Designing a minibinder against a Clostridium N-acetylmuramoyl-L-alanine amidase

Target amidase: MHLVNGSTISLDAGYKCYPNADSIGNRLEEQYTKEVLNLVIEKLNALGYEAIDCTPWNEKFNFVGDSLSYRVRNINKLNSSLHLEFSFHLYHKKAIECWVSGYGKAFKFAEKILKEVSTLNYYDRGVKLGENYLISHNNMPTIIIRLFFEESIERCRKDELNAIATNIVNAITSE

Starting binder, 79 residues: MDENYAYLTVYTDKGTYEYSVPLDKNAKERAKKILLTLIKKLDIYSVVINHFQNKEEVEEVFEVVKKILKEHLKKIEKR

Co-folded model of the target and the binder:
Amino acid sequence: MHLVNGSTISLDAGYKCYPNADSIGNRLEEQYTKEVLNLVIEKLNALGYEAIDCTPWNEKFNFVGDSLSYRVRNINKLNSSLHLEFSFHLYHKKAIECWVSGYGKAFKFAEKILKEVSTLNYYDRGVKLGENYLISHNNMPTIIIRLFFEESIERCRKDELNAIATNIVNAITSE
Amino acid sequence: MDENYAYLTVYTDKGTYEYSVPLDKNAKERAKKILLTLIKKLDIYSVVINHFQNKEEVEEVFEVVKKILKEHLKKIEKR
Repeated sequence: MHLVNGSTISLDAGYKCYPNADSIGNRLEEQYTKEVLNLVIEKLNALGYEAIDCTPWNEKFNFVGDSLSYRVRNINKLNSSLHLEFSFHLYHKKAIECWVSGYGKAFKFAEKILKEVSTLNYYDRGVKLGENYLISHNNMPTIIIRLFFEESIERCRKDELNAIATNIVNAITSE
Repeated sequence: MDENYAYLTVYTDKGTYEYSVPLDKNAKERAKKILLTLIKKLDIYSVVINHFQNKEEVEEVFEVVKKILKEHLKKIEKR
């Protein structure tokens, strides 16, 4: 199973608006999330897909709920076949997990994503049934992709972030 | 993890809470009680269920989770 060629894919970065907290201490998480998001978009566009960043980078919100509703309104205006949200989190090992709302299309794509990214020595934490504002309100298959990196002072290398993006794109665009 | 359990992870404004829910006839009621208790004290942003197999009981528990969280998220939306 794969995305039909030329399909629209919507994407967002969860770092600044979900859950909304003071993000000063989470600079690497924000940086890596933005970099992987941009790389996935670039690779999807290069393959002829319409990849649209729905992250409200230039907005400010007084409340978490305002940010979430803003995102959903803009996502739901799109005729996208799939929505992907990314976030990086500190953890004691490199890992990946996906949250989906059920055992449909999003679940099948999530399994492929976990399989592909696991080849990069990321521990597969599994596909989980999840409920949050975006999953509840998005009108297309939605996957929350959670990436975990080690607490060590060593930064993720540029080539590693590129490999993650490549493998995510391969998972959703290949048979 | 034990396939006879649903493992709930609850993400809130005050941190992350984890629960093991036996997949018996009381699973839905236990999950409901957990969430309704937490909602009294906390803002819940996400609930995630981890289980190794597609079981009808897991899906039934998740339907309860979705129903409760959808109502709760409306309250968070207003703040």

The binder's third strand pairs with the target's strand at L129 and E131, beside target W99 and K128. Its second helix runs from target Y103 past E131 to Y133. All structures are models, and computation alone decides whether a change strengthens, weakens or preserves binding. Every substitution is in the binder, and each variant is made from and compared with the current lead, initially the starting design.

Problem. Briefly: S46N with F62Y, and predicted binding?

Solution. The pair impairs it greatly. Binder S46, on the third strand, hydrogen-bonds to target Y18 and touches W99, while helix residue F62 rests against target S101 and L129 to E131. Both replacements are larger, but the variant cannot be placed reliably, so the cause is unclear.

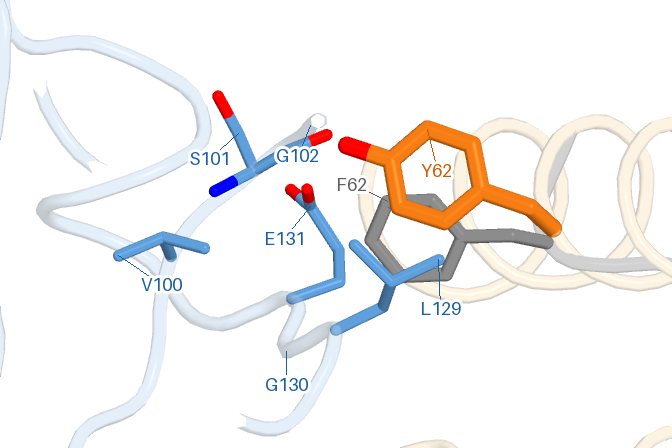
F62Y overlaid on the earlier pose near target S101 and L129 to E131, with the old side chain gray, the new orange and the target blue. Each close-up shows one of several predicted models, with close polar atoms joined by dashes; some don't hold up in repeat predictions, and the text doesn't count them.

Problem. Tighter or looser predicted binding after V48I, F62L and E77K?

Solution. Looser. Strand residue I48 still meets target W99 and K128, but the smaller L62 loses target S101 and E131. Near the helix end, K77 trades a hydrogen bond to target Y133 for contact with target S69. Either loss could matter.

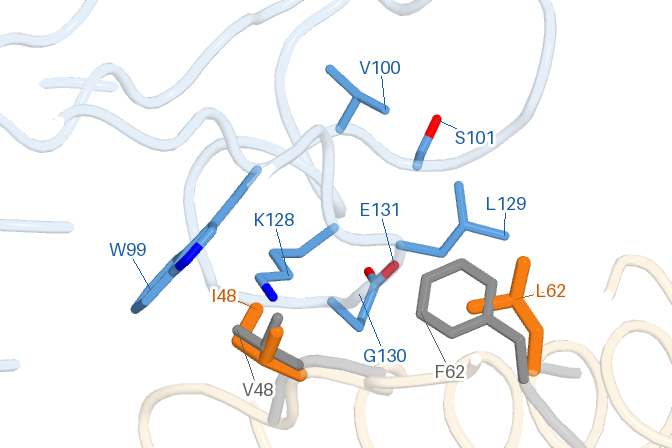
F62L and V48I with target W99, K128, L129 and G130.

Problem. Claim: the L73G, I76A variant is a better predicted binder than the current lead. Agree or disagree?

Solution. Disagree; it is far worse, with no dependable pose. Binder L73 covers target N132 and Y133, whereas I76 only grazes target G65. Glycine removes that cover and may destabilize the helix, though its effect is not isolated.

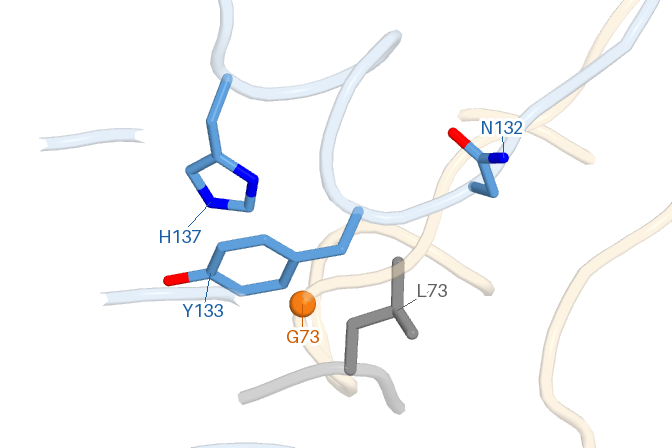
L73G overlaid on the earlier pose near target N132, Y133 and H137.

Problem. Choose one label for the predicted effect of N50D, V58W and K66H: beneficial, detrimental or neutral.

Solution. Strongly detrimental. In the lead, strand residue N50 touches target K128, helix residue V58 skims target Y103 and L129, and K66 lies against target E131. The variant's placement is too uncertain to show which change interferes.

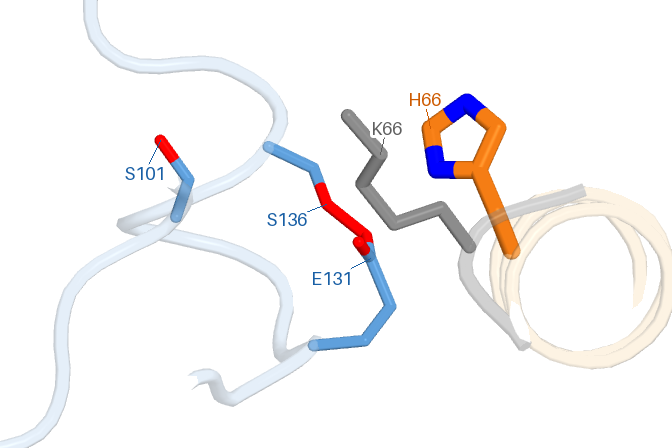
K66H with target S101, E131 and S136.

Problem. Briefly: N50D alone, and predicted binding?

Solution. It improves it. Aspartate keeps asparagine's size and its contact with target K128, while its negative charge adds a salt bridge, the likely source of the gain. This points to V58W, K66H or both in the previous setback. N50D enters the lead.

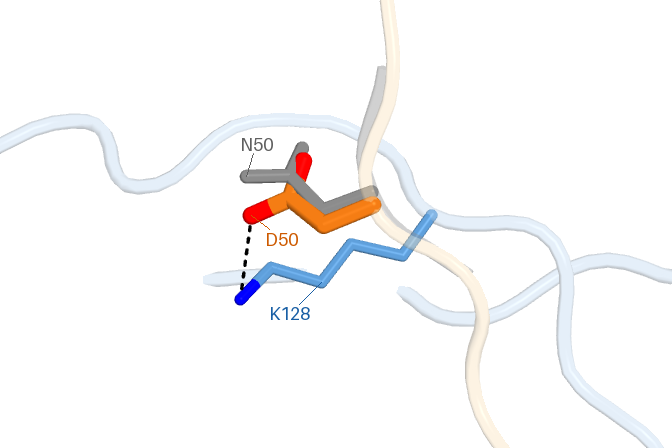
N50D beside target K128.

Problem. Tighter or looser predicted binding after Y11W and K66E?

Solution. Much looser. On the first strand, W11 touches target W99 just as tyrosine does. E66, however, replaces a positive charge with a negative one beside target E131. Repulsion is a plausible explanation, although the larger ring may contribute.

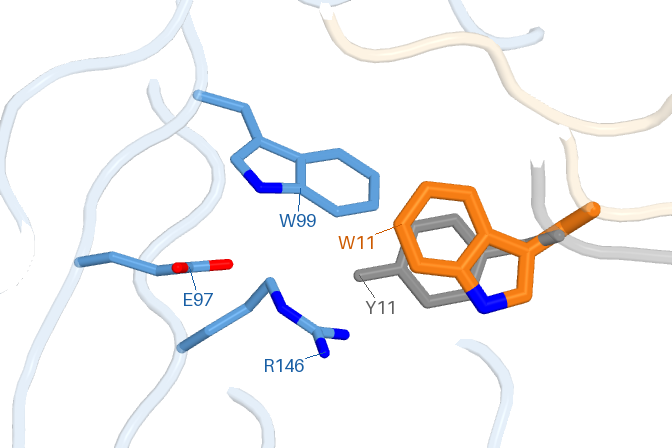
Y11W with target E97, W99 and R146.

Problem. Claim: Y11F, I49T and L73F together give a better predicted binder. Agree or disagree?

Solution. Agree. F11 keeps target W99, and strand residue T49 retains the backbone hydrogen bond to target L129 while adding close contact with it. F73 extends leucine's reach from target N132 and Y133 to S136 and H137. That broader coverage may help, but credit belongs to the group, and all three are kept.

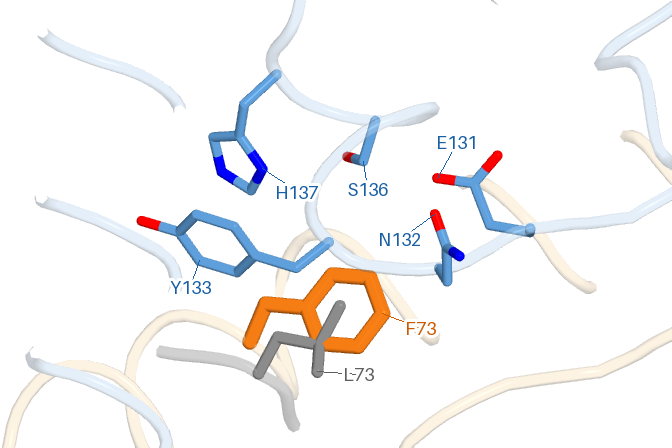
L73F with target N132, Y133, S136 and H137.

Problem. Choose one label for the predicted effect of Y45F, L69K and E77A: beneficial, detrimental or neutral.

Solution. Strongly detrimental. The binder shifts, and strand position 45 moves from target Y18 to V64. Helix position 69 gains a salt bridge to target E131, which it previously just touched, but A77 loses the hydrogen bond to target Y133. The new charge pair apparently cannot offset the other changes.

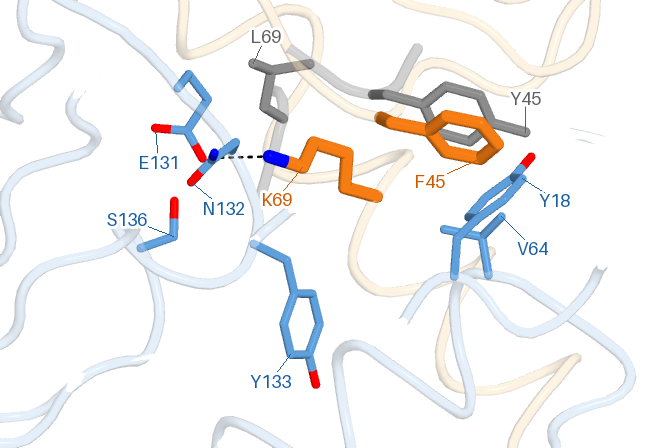
Y45F and L69K with target Y18, V64, E131 and N132.

Problem. Briefly: S46G, F62Y and F73W, and predicted binding?

Solution. They impair it greatly. G46 gives up contact with target W99, and glycine may loosen the strand. Y62 adds hydrogen bonds to target E131 and the G130 backbone, and W73 adds E131 to phenylalanine's contacts. Extra contacts evidently do not guarantee a better design.

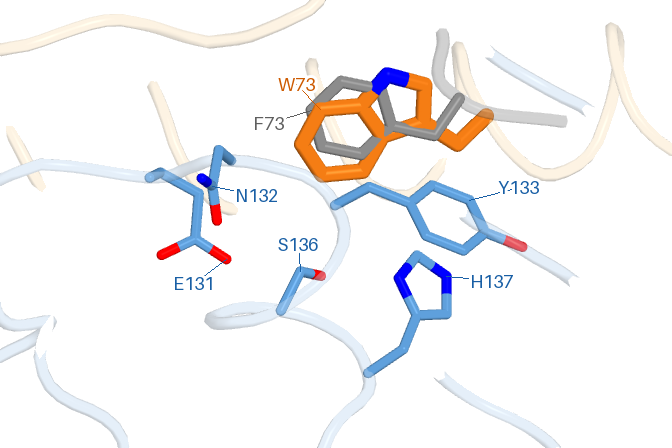
F73W with target E131, N132, Y133, S136 and H137.

Problem. Tighter or looser predicted binding after F62Y and K70L?

Solution. Much looser. Helix position 70 stays peripheral, near target S136. Y62 again hydrogen-bonds to target G130 and E131, while binder H51 loses target Y103 and F107. Every variant containing F62Y has fared badly, suggesting that its hydroxyl is costly to accommodate, though it is never tested alone.

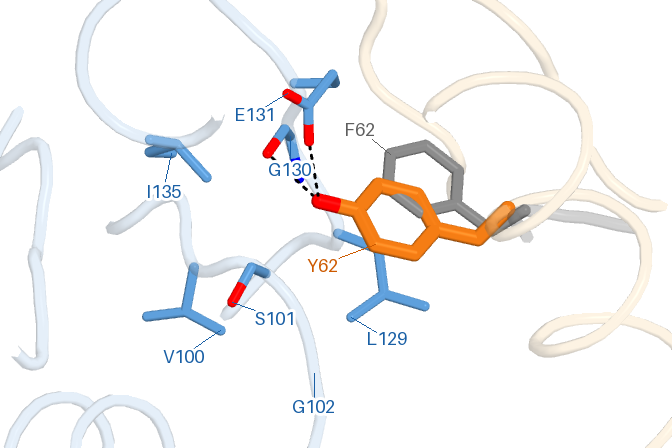
F62Y with target S101, L129, G130 and E131.

Problem. Claim: the E59L variant is a better predicted binder than the current lead. Agree or disagree?

Solution. Disagree; it is about equal. Glutamate and leucine both lean on target Y103 from the helix, so this contact seems not to need a charge. The lead keeps E59.

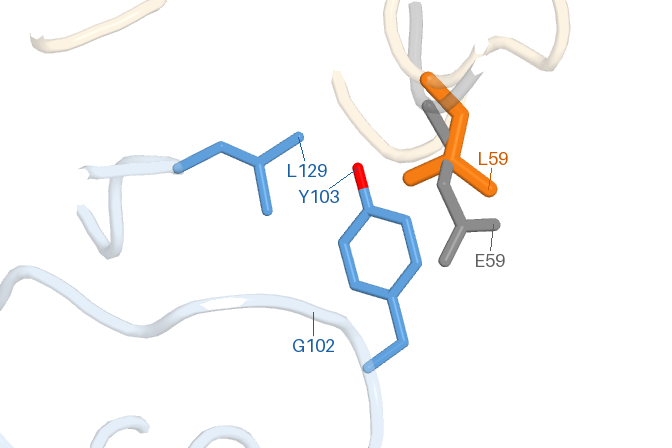
E59L with target G102, Y103 and L129.

Problem. Choose one label for the predicted effect of S46A and V58A: beneficial, detrimental or neutral.

Solution. Beneficial. A46 preserves serine's contacts with target W99 and N132, and A58 remains marginal near target L129. Binder T49 gains another hydrogen bond to that residue's backbone, and F62 regains target S101. Smaller side chains may let the binder settle better. Both are carried forward.

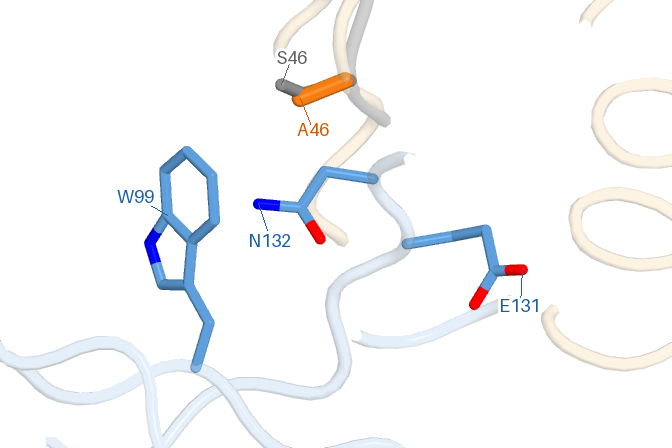
S46A with target W99, E131 and N132.

Problem. Briefly: V47A, K55R and R79W, and predicted binding?

Solution. They impair it. Strand residue A47 keeps the backbone bond to target E131, helix residue R55 still meets target Y103, and terminal position 79 only brushes target F63 and G65 either way. Binder T49 loses its extra hydrogen bond, but the contacts otherwise explain little.

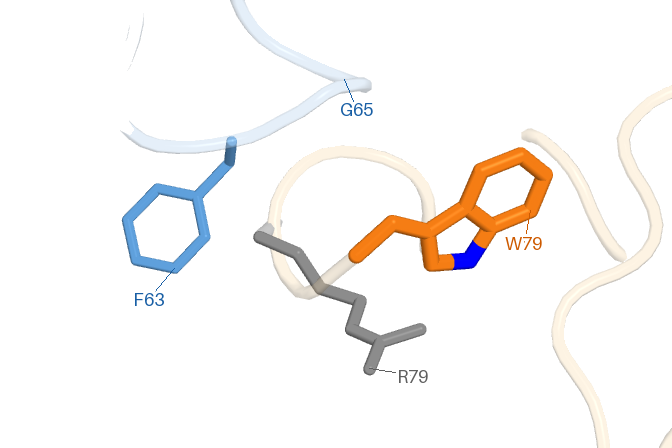
R79W near target F63 and G65.

Problem. Tighter or looser predicted binding after F62L, F73V and E77S?

Solution. Much looser. L62 loses target S101, and V73 retains only target Y133 from the ring's broad patch. S77 hydrogen-bonds to target D66 instead of Y133. Shrinking all three probably leaves the helix too little grip.

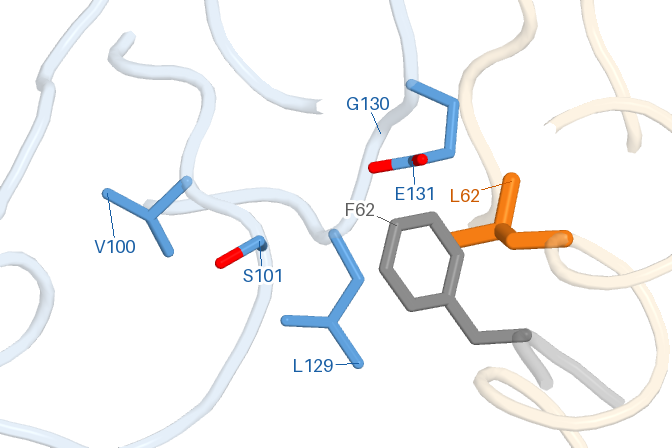
F62L with target S101, L129, G130 and E131.

Problem. Claim: K55R alone gives a better predicted binder. Agree or disagree?

Solution. Disagree; it is about equal. Arginine preserves lysine's charge and contact with target Y103, and reaches target F107 without evident benefit. K55 stays, and the earlier decline with K55R more likely involves V47A or R79W.

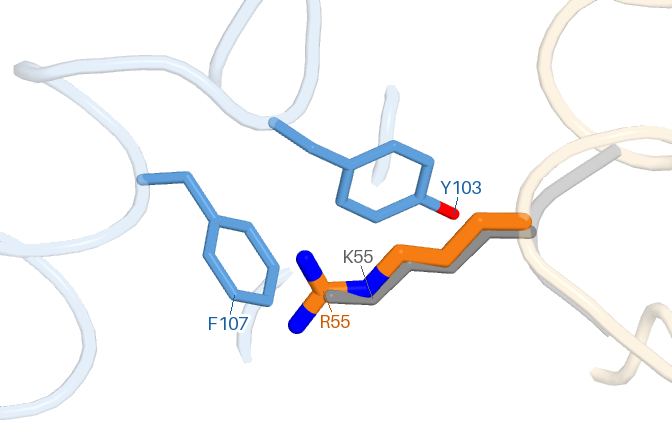
K55R with target Y103 and F107.

Problem. Choose one label for the predicted effect of L69D: beneficial, detrimental or neutral.

Solution. Strongly detrimental. Leucine rests against target E131, whereas aspartate leaves it and merely skims target Y133. The binder shifts, losing contacts at target N132, K128 and Y103. A short acid probably both fills the space poorly and repels the glutamate.

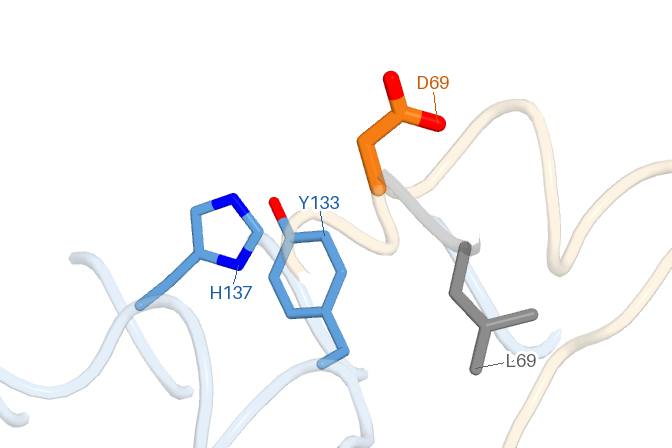
L69D near target Y133 and H137, with the old binder overlaid on the new pose.

Problem. Briefly: D50H with L69F, and predicted binding?

Solution. The pair impairs it greatly. H50 still touches target K128 but forfeits the salt bridge, a likely cost given the earlier N50D result. F69 contacts target E131 as leucine does, so any penalty from its bulk remains uncertain.

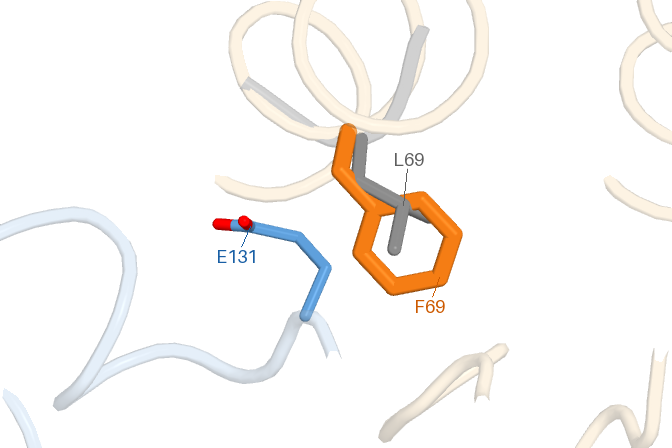
L69F beside target E131.

The best design is the lead established by S46A and V58A, which also carries Y11F, I49T, N50D and L73F. It has a confidently modelled interface and is predicted to bind far better than the start.

Final binder: MDENYAYLTVFTDKGTYEYSVPLDKNAKERAKKILLTLIKKLDIYAVVTDHFQNKEEAEEVFEVVKKILKEHFKKIEKR

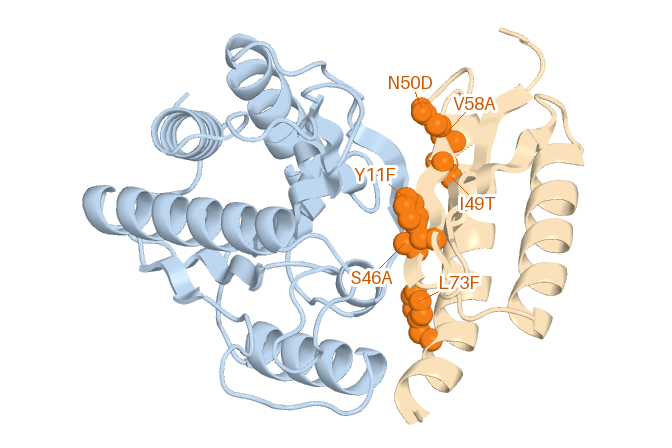
The final complex, with the target pale blue, the binder pale orange and side chains that differ from the start as orange spheres.

Against this target, the predictions favor a binder strand that pairs through positions 47 and 49 with target E131 and L129, with aspartate at 50 facing target K128. That salt bridge has the clearest support, since N50D helps on its own. Binder F11, A46 and V48 surround target W99, and alanines at 46 and 58 are favored as a pair.

Along the binder's helix, the predictions favor phenylalanine at 62 over target L129 to E131, lysine at 66 and leucine at 69 against target E131, phenylalanine at 73 across target N132 to H137, and glutamate at 77 bonding to target Y133. Position 55 tolerates arginine, and 59 tolerates leucine. The models disfavor acids beside target E131, tyrosine or leucine at 62, very small residues at 73, and losing the bonds at 50 or 77, although most of these warnings rest on combined substitutions.